Researcher: The binder covers a mostly helical surface of rubrerythrin, where exposed nonpolar and aromatic side chains lie among acidic and other polar groups.

The target sequence is MLIHELKIIRQALLNEQEGYDFYTLAGNQVESQEAKEAFSQLAAEEQKHIEWLREMYKQLAANNPDGFDFSKIADPPAPGLYTKKNIGRESGSLAVSVFGIGVNMEKAAIDFYTAAAEQSQFPAAKRLYNNLIMWENQHLEKFLSEYESLKEDWWERQGFSPA

The binder starts as SDDDEDLEGMTPEERKAKFLRGVARMLARQTNEVYNLIRALLDKMPDSELSREHRREKRALIRELKRLKENDASEEDYIALFRKALRLYTLTQ

Modelled complex:
């Protein structure tokens, strides 16, 4: 039970590090300073998730499952606080593929944490996974919005009207 | 000719066909872009910087990338492969 939970958290840490690396690499590929800053903020948010998961791992490994301090967990920003225009408009065709990958990764993260929350027998870990689901949903909504906006711009340049 | 989006010169079937060709072009572009992203990511992991085990994994990713291209694979398949390459990148940094 505990060994299984620690394995789940280790997998979560790897997944979050992959997200951090992806956003860092994406930021290096875009030209616009606004897009670079947006990807840097996403990378910083993945780093916060890593810190929270490391702390949960530490508390569980020390047999202190209720020792996690949830007052340190930030809620995701309200919808619309991110500026959607900075990521998509200045990244061109590369941005379409990057946002498509981002959508896939965020959906996979939501699926992972949903299953982890359902399987976990540690209430503190369940609560952390549910908080992370909220964060990943916020990221997914941002990427879906940017992805659809970029596809609409592409269709307009090809001579098709959006539906 | 009658390339207007109006009804002039184009049947409903012709408009649908033009739209579906546009969809096909978009999908082909997206898969090619992910293909190129996978290649770029693999290039960030030169063999000289990898263990024998990680070089073996890199070669398997290259073989799968060729298979996806030969089979006209979906964007989802390419993205799944990108994530495996990203996993290798993360583990070797």
């Amino acid at each position: 039970m505990l060994i299984h939970e620690l394995k789940i958290i280790r997998q979560a840490l790897l997944n979050e590090q992959e997200g951090y690396d992806f956003y860092t690499l994406a930021g290096n590929q875009v030209e616009s300073q606004e897009a670079k800053e947006a990807f840097s903020q996403l990378a910083a948010e993945e780093q916060k998730h890593i810190e929270w998961l490391r702390e949960m791992y530490k508390q569980l490994a020390a047999n202190n499952p209720d020792g996690f301090d949830f007052s340190k967990i930030a809620d995701p920003p309200a919808p619309g606080l991110y500026t959607k225009k900075n990521i998509g408009r200045e990244s061109g065709s590369l941005a379409v593929s990057v946002f498509g990958i981002g959508v896939n990764m965020e959906k996979a993260a939501i699926d992972f944490y949903t299953a982890a929350a359902e399987q976990s027998q540690f209430p503190a870990a369940k609560r952390l996974y549910n908080n992370l689901i909220m964060w990943e949903n916020q990221h997914l909504e941002k990427f879906l919005s940017e992805y659809e906006s970029l596809k609409e711009d592409w269709w307009e340049r090809q001579g098709f009207s959006p539906a | 000719s009658d390339d207007d989006e109006d009804l002039e010169g184009m049947t409903p079937e012709e408009r649908k066909a033009k739209f579906l060709r546009g969809v096909a072009r978009m999908l082909a572009r997206q898969t090619n872009e992910v293909y190129n992203l996978i290649r770029a990511l693999l290039d960030k992991m030169p063999d000289s910087e990898l263990s024998r085990e990680h070089r073996r994994e890199k070669r398997a990713l290259i073989r799968e990338l060729k298979r996806l291209k030969e089979n006209d694979a979906s964007e989802e398949d390419y993205i799944a492969l990108f994530r495996k390459a990203l996993r290798l990148y993360t583990l070797t940094q």

How do they fit together?

Modeller: Every structure and outcome here is a computed picture of the interface, with no laboratory measurement behind it. The binder's first helix runs across target W154, W155 and F160 and the stretch from S93 to S97. Its third helix covers target F22, I101 and M105 and reaches the acidic E18 and D21.

Researcher: The first step changes the binder by K18R and L86V. What happens?

Modeller: A large predicted loss. Binder K18 only grazes target F160, but L86, on the third helix, nestles against target E18, F22 and M105. Valine may be too short to fill that space, though the variant cannot be placed reliably and neither change is tested alone.

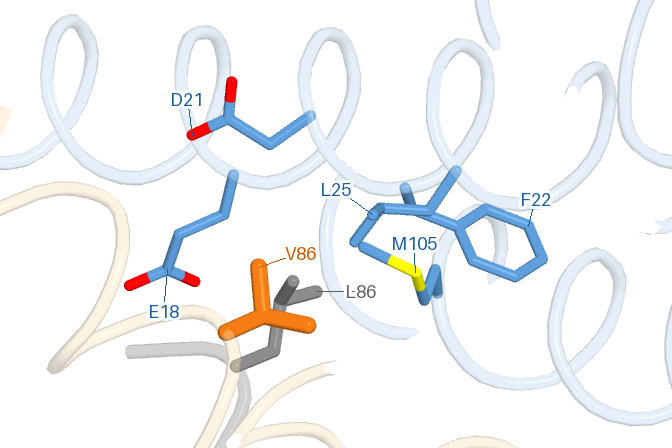
Binder L86V is shown near target E18, F22 and M105, with the old side chain gray, the new one orange and target residues blue. In every panel, a dashed line is a polar contact in that particular model; the text follows the consensus of the predictions, so the two can differ.

Researcher: Back on the starting design, what about L86F with Y89N?

Modeller: The modelled interface deteriorates sharply. Binder Y89 originally lies against target D21 and L25, and the variant has no dependable placement. Phenylalanine might crowd the leucine's site, while asparagine offers much less surface than tyrosine.

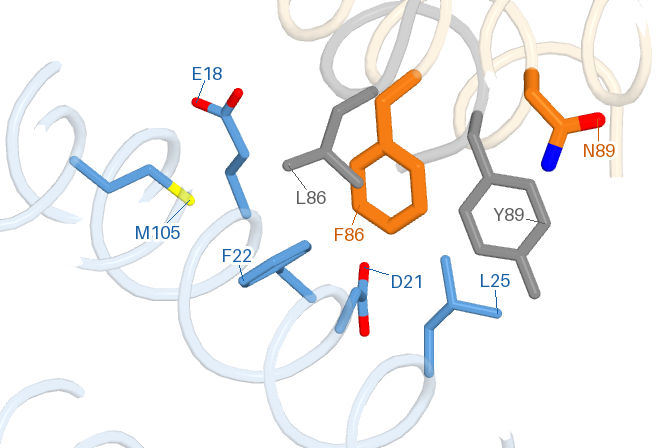
Binder L86F and Y89N appear with target E18, D21, F22, L25 and M105.

Researcher: And R29F with E33N?

Modeller: That pair comes out ahead in the prediction and becomes the current lead. On the first helix, F29 trades arginine's hydrogen bond to target S93 for contact with target V96 and W154, natural partners for an aromatic ring. Binder N33 keeps glutamate's hydrogen bond to target S97, adds one to the S93 backbone and meets L94. An amide can donate hydrogen bonds as well as accept them, which may help, but the changes share the credit.

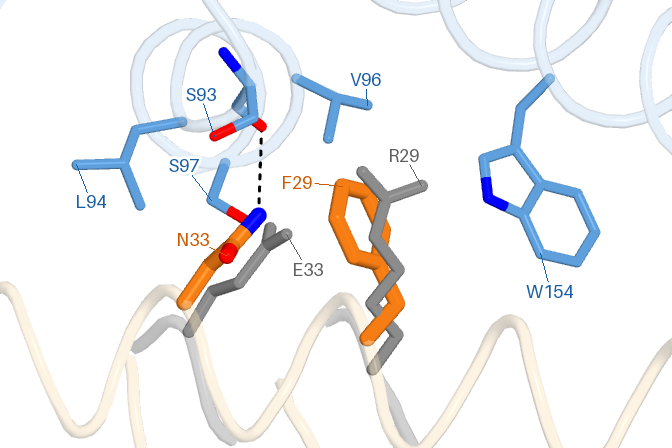
Binder R29F and E33N are drawn with target S93, L94, V96, S97 and W154.

Researcher: How does that lead respond to G22S, R87M and T90S?

Modeller: They are predicted to be very harmful. On the third helix, M87 still touches target L14 and E18 but cannot form arginine's salt bridge to E18. Binder S90 keeps the hydrogen bond to target D21 while losing threonine's contact with Q17 and E18. These losses plausibly outweigh first-helix S22 settling against target W155.

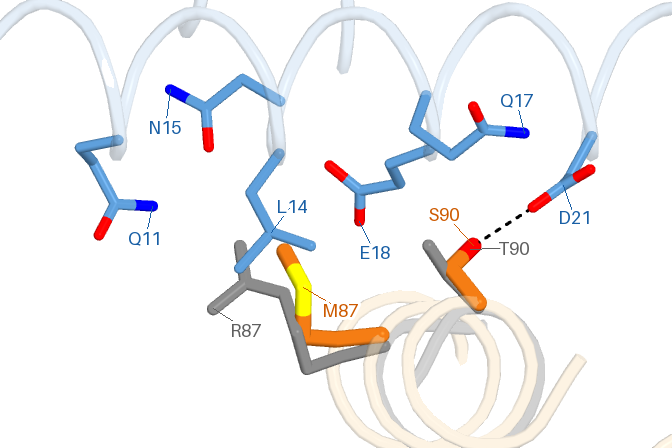
Binder R87M and T90S are shown beside target L14, Q17, E18 and D21.

Researcher: What do K18L and N33Y do?

Modeller: They are predicted to diminish binding greatly. Binder L18 touches target F160 as lysine does. Y33 rests on target L94, S97 and V98 but lacks asparagine's hydrogen bonds, and binder F29 loses target V96. The ring seems a poor substitute for a small polar group.

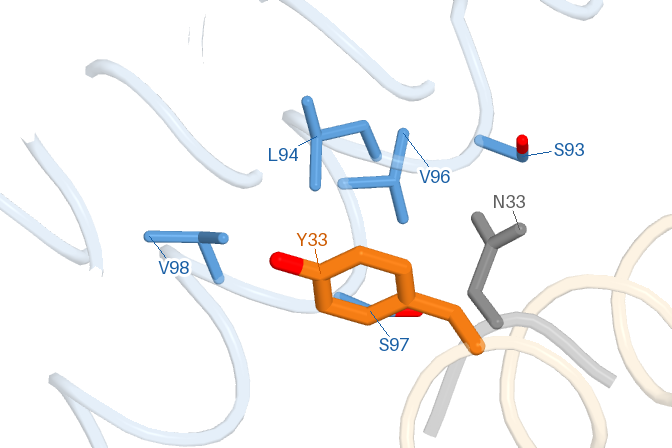
Binder N33Y appears among target S93, L94, S97 and V98.

Researcher: What about F19K and V34I, both on the first helix?

Modeller: They are predicted to be harmless, without benefit, so the lead stays. Binder position 19 exchanges ring contacts with target W155 and F160 for a hydrogen bond to the backbone of target A163. The larger I34 reaches target I101, which valine only brushes.

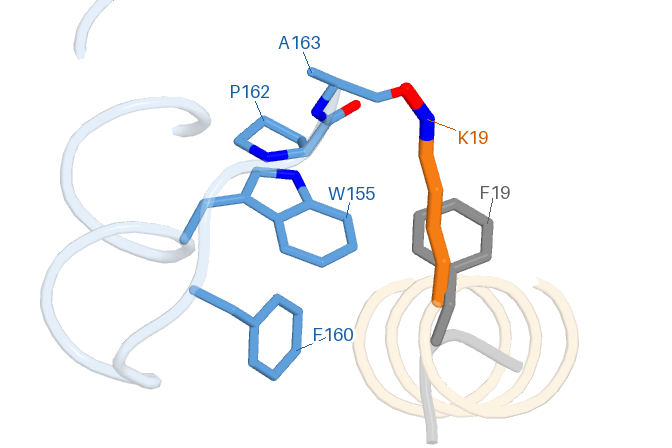
Binder F19K is drawn near target W155, F160 and A163.

Researcher: And the step with D3S, N36I and F82Y?

Modeller: The modelled interface improves, and all three changes enter the current lead. On the first helix, I36 meets target L94, where asparagine has no lasting contact. On the third, Y82 keeps phenylalanine's partners, target F22 and I101. Binder position 3, in a loop, makes no stable contact either way. The new nonpolar pairing is a plausible cause, though it is not isolated.

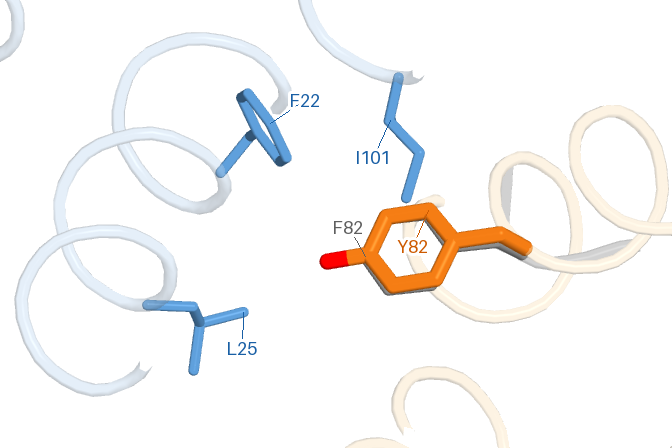
Binder F82Y is shown with target F22, L25 and I101.

Researcher: From there, how do M26F, T31A and V34I fare?

Modeller: They come out level in the prediction and are not kept. On the first helix, F26 adds target V96 to methionine's partners, K151 and W154. Binder I34 meets target I101, and position 31 stays out of contact. Binder I79 loses target I101, however, so gains and losses may cancel.

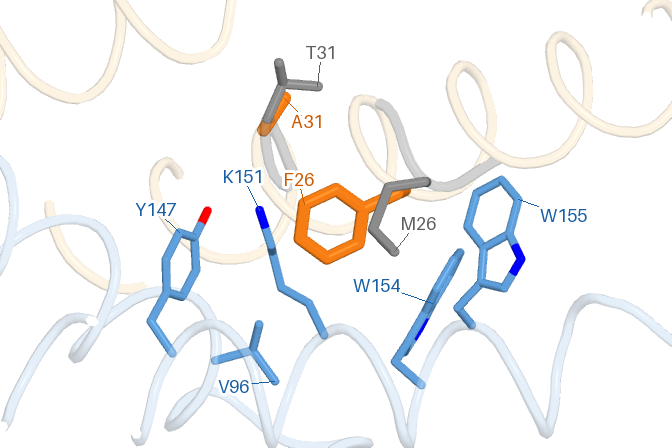
Binder M26F and T31A appear with target V96, K151 and W154.

Researcher: What happens with K18L and N33W?

Modeller: A heavy predicted loss. Binder L18 keeps target F160. W33 hydrogen-bonds to target S93 but gives up S97, while binder F29, I36 and L37 lose target V96, L94 and S97, respectively. That suggests the bulky ring disturbs its neighbours' fit.

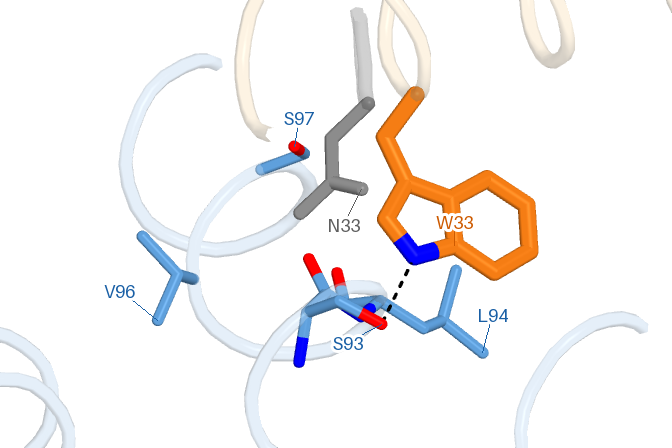
Binder N33W is drawn beside target S93, L94, V96 and S97.

Researcher: And V23I, N33V and R83K?

Modeller: That variant comes out far behind in the prediction. Binder I23 still touches target W155, and third-helix K83 keeps the hydrogen bond to target N104 but loses M105. Binder V33 sits against target S93, L94 and S97 with a side chain that cannot hydrogen-bond, and its neighbours lose the same contacts as with tryptophan. Since valine is small, polarity probably matters here as well as size.

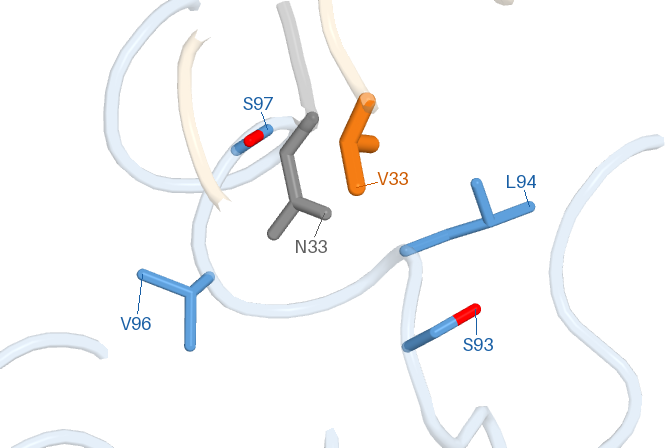
Binder N33V is shown among target S93, L94, V96 and S97.

Researcher: What about L37Y, L86Y and R87D?

Modeller: The modelled interface deteriorates severely. In the lead, first-helix L37 fits against target Q29, L94, S97 and V98. The variant has no trustworthy placement, so I can only infer that the tyrosines crowd the leucine sites, or that binder D87 repels target E18, arginine's salt-bridge partner.

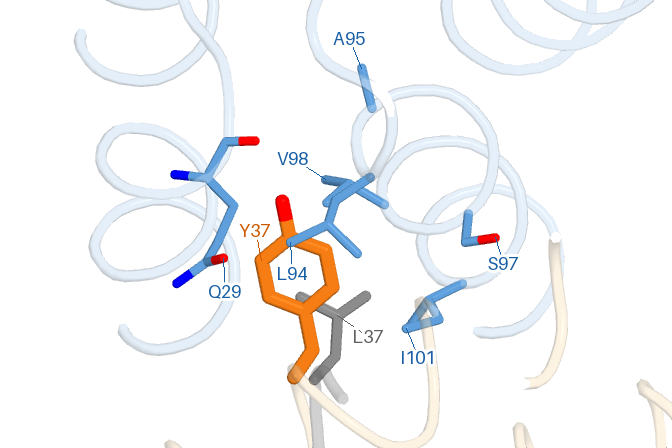
Binder L37Y, overlaid on the earlier design's pose, appears near target Q29, L94, S97 and V98.

Researcher: How do F29Y and L91R compare with the lead?

Modeller: They come out behind in the prediction. Binder Y29 keeps target V96 and W154 and adds a hydrogen bond to the S93 backbone. On the third helix, R91 gives up leucine's faint touch on target L14, and binder R87 loses L14 too. Uncovering that leucine may be the cost, but the contacts do not settle it.

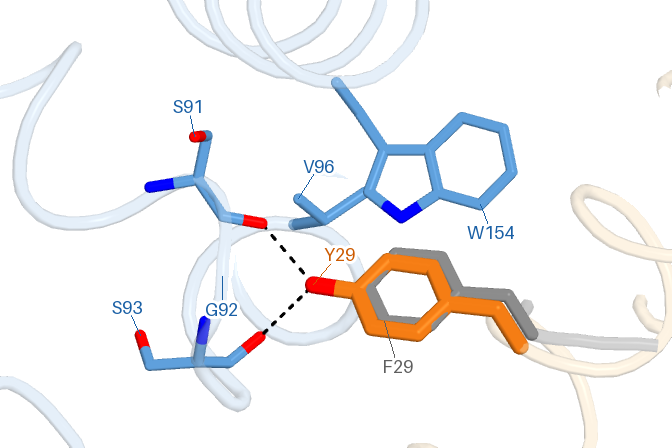
Binder F29Y is drawn with target S93, V96 and W154.

Researcher: And M26F with E57T?

Modeller: Neither a predicted gain nor a loss, so the lead stands. Binder F26 adds target V96 and Y147, while binder Q30 moves its hydrogen bond from target Y147 to S97. Position 57, on the binder's second helix, has no lasting contact before or after.

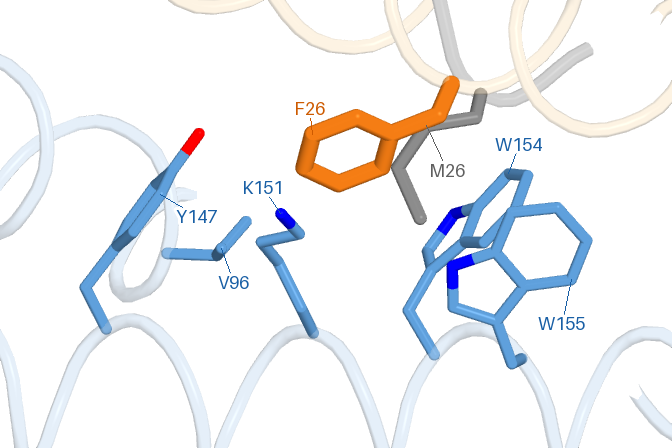
Binder M26F is shown beside target V96, Y147, K151 and W154.

Researcher: What does V34I do alongside R83K?

Modeller: The pair is predicted to be harmless but no help, and is left out. Binder I34 again reaches target I101, and K83 keeps arginine's hydrogen bond to target N104 and its contact with M105. This tolerance makes lysine a less likely cause of the loss in the N33V step.

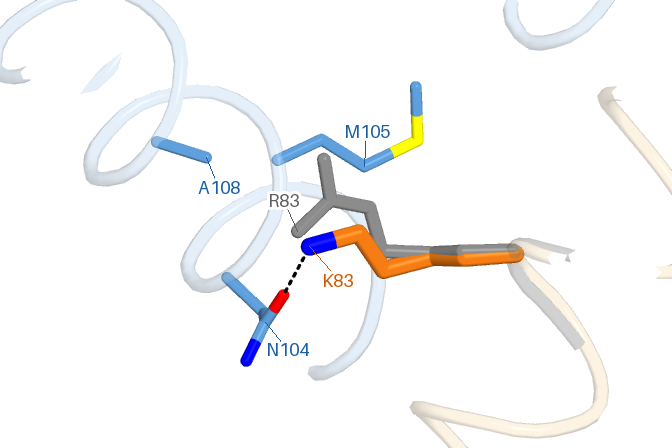
Binder R83K appears with target N104, M105 and A108.

Researcher: What about R25L, F29V and R87H?

Modeller: Together they are predicted to diminish binding sharply. In the lead, first-helix R25 lies on target W154 and hydrogen-bonds to Q158. The variant's position is too uncertain to read contacts from. Still, leucine cannot make that bond, valine lacks the ring of binder F29, and a mostly neutral histidine is probably a poorer partner for target E18.

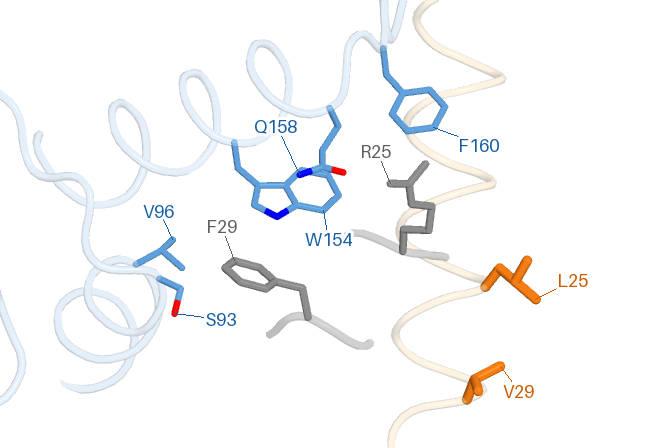
Binder R25L and F29V, overlaid on the earlier design's pose, are drawn with target S93, V96, W154 and Q158.

Researcher: And M26F with S74T?

Modeller: The modelled interface holds steady, and the lead is retained. Binder F26 again adds target V96 as binder Q30 swaps target Y147 for S97. Binder loop position 74 stays off the interface. The ring appears to rearrange contacts without net benefit.

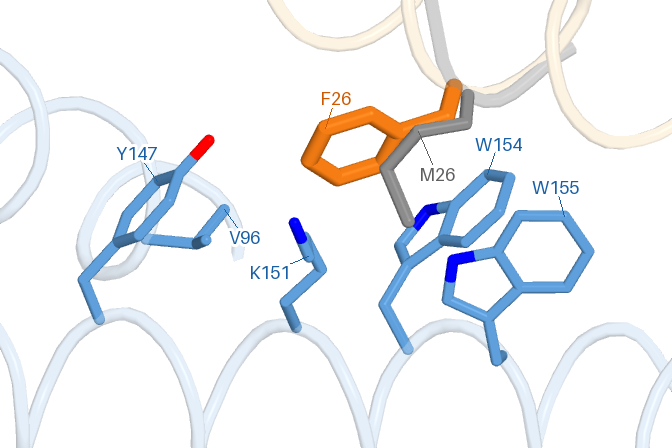
Binder M26F is shown among target V96, Y147, K151 and W154.

Researcher: How does the step with F29Y, L37W and R83L turn out?

Modeller: It is predicted to be strongly harmful. Binder Y29 loses target V96, W37 gains target A26 but loses S97, and L83 keeps target M105 without the hydrogen bond to N104. Binder N33 and I36 also slip off target L94. Crowding by tryptophan and the missing hydrogen bond could both contribute.

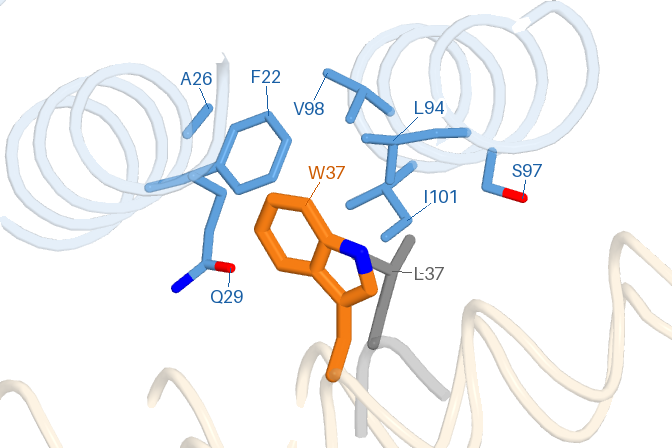
Binder L37W appears near target A26, Q29, L94 and V98.

Researcher: Which design is best overall?

Modeller: The one carrying D3S, R29F, E33N, N36I and F82Y, which comes out ahead of the start with a confidently predicted interface.

Its sequence is SDSDEDLEGMTPEERKAKFLRGVARMLAFQTNNVYILIRALLDKMPDSELSREHRREKRALIRELKRLKENDASEEDYIALYRKALRLYTLTQ

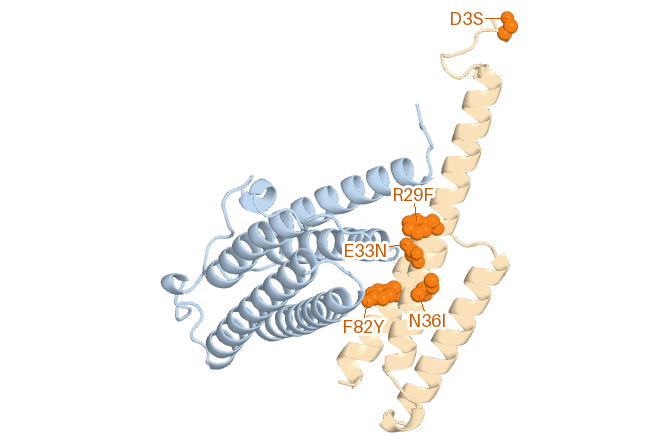
The whole final complex is shown with the target pale blue, the binder pale orange and side chains that differ from the start as orange spheres.

Researcher: So what does this target want from a binder?

Modeller: The changes come in groups, so individual preferences are inferred. On the first helix, the predictions favor phenylalanine at 29 against target V96 and W154, a small hydrogen-bonding amide at 33 for target S93 and S97, and aliphatic side chains at 36 and 37 around target L94. Binder R25 and M26 also cover target W154.

On the third helix, they favor an aromatic ring at 82 over target F22 and I101, a long hydrogen-bond donor at 83 for target N104, leucine at 86 against target F22 and M105, and arginine at 87 paired with target E18. Binder Y89 and T90 complete the patch around target D21.

Binder positions 19, 26 and 34 tolerate the substitutions tried, with no predicted gain. The predictions argue against rings or nonpolar side chains at 33, enlarging 37, resizing 86 and giving up the positive charge at 87.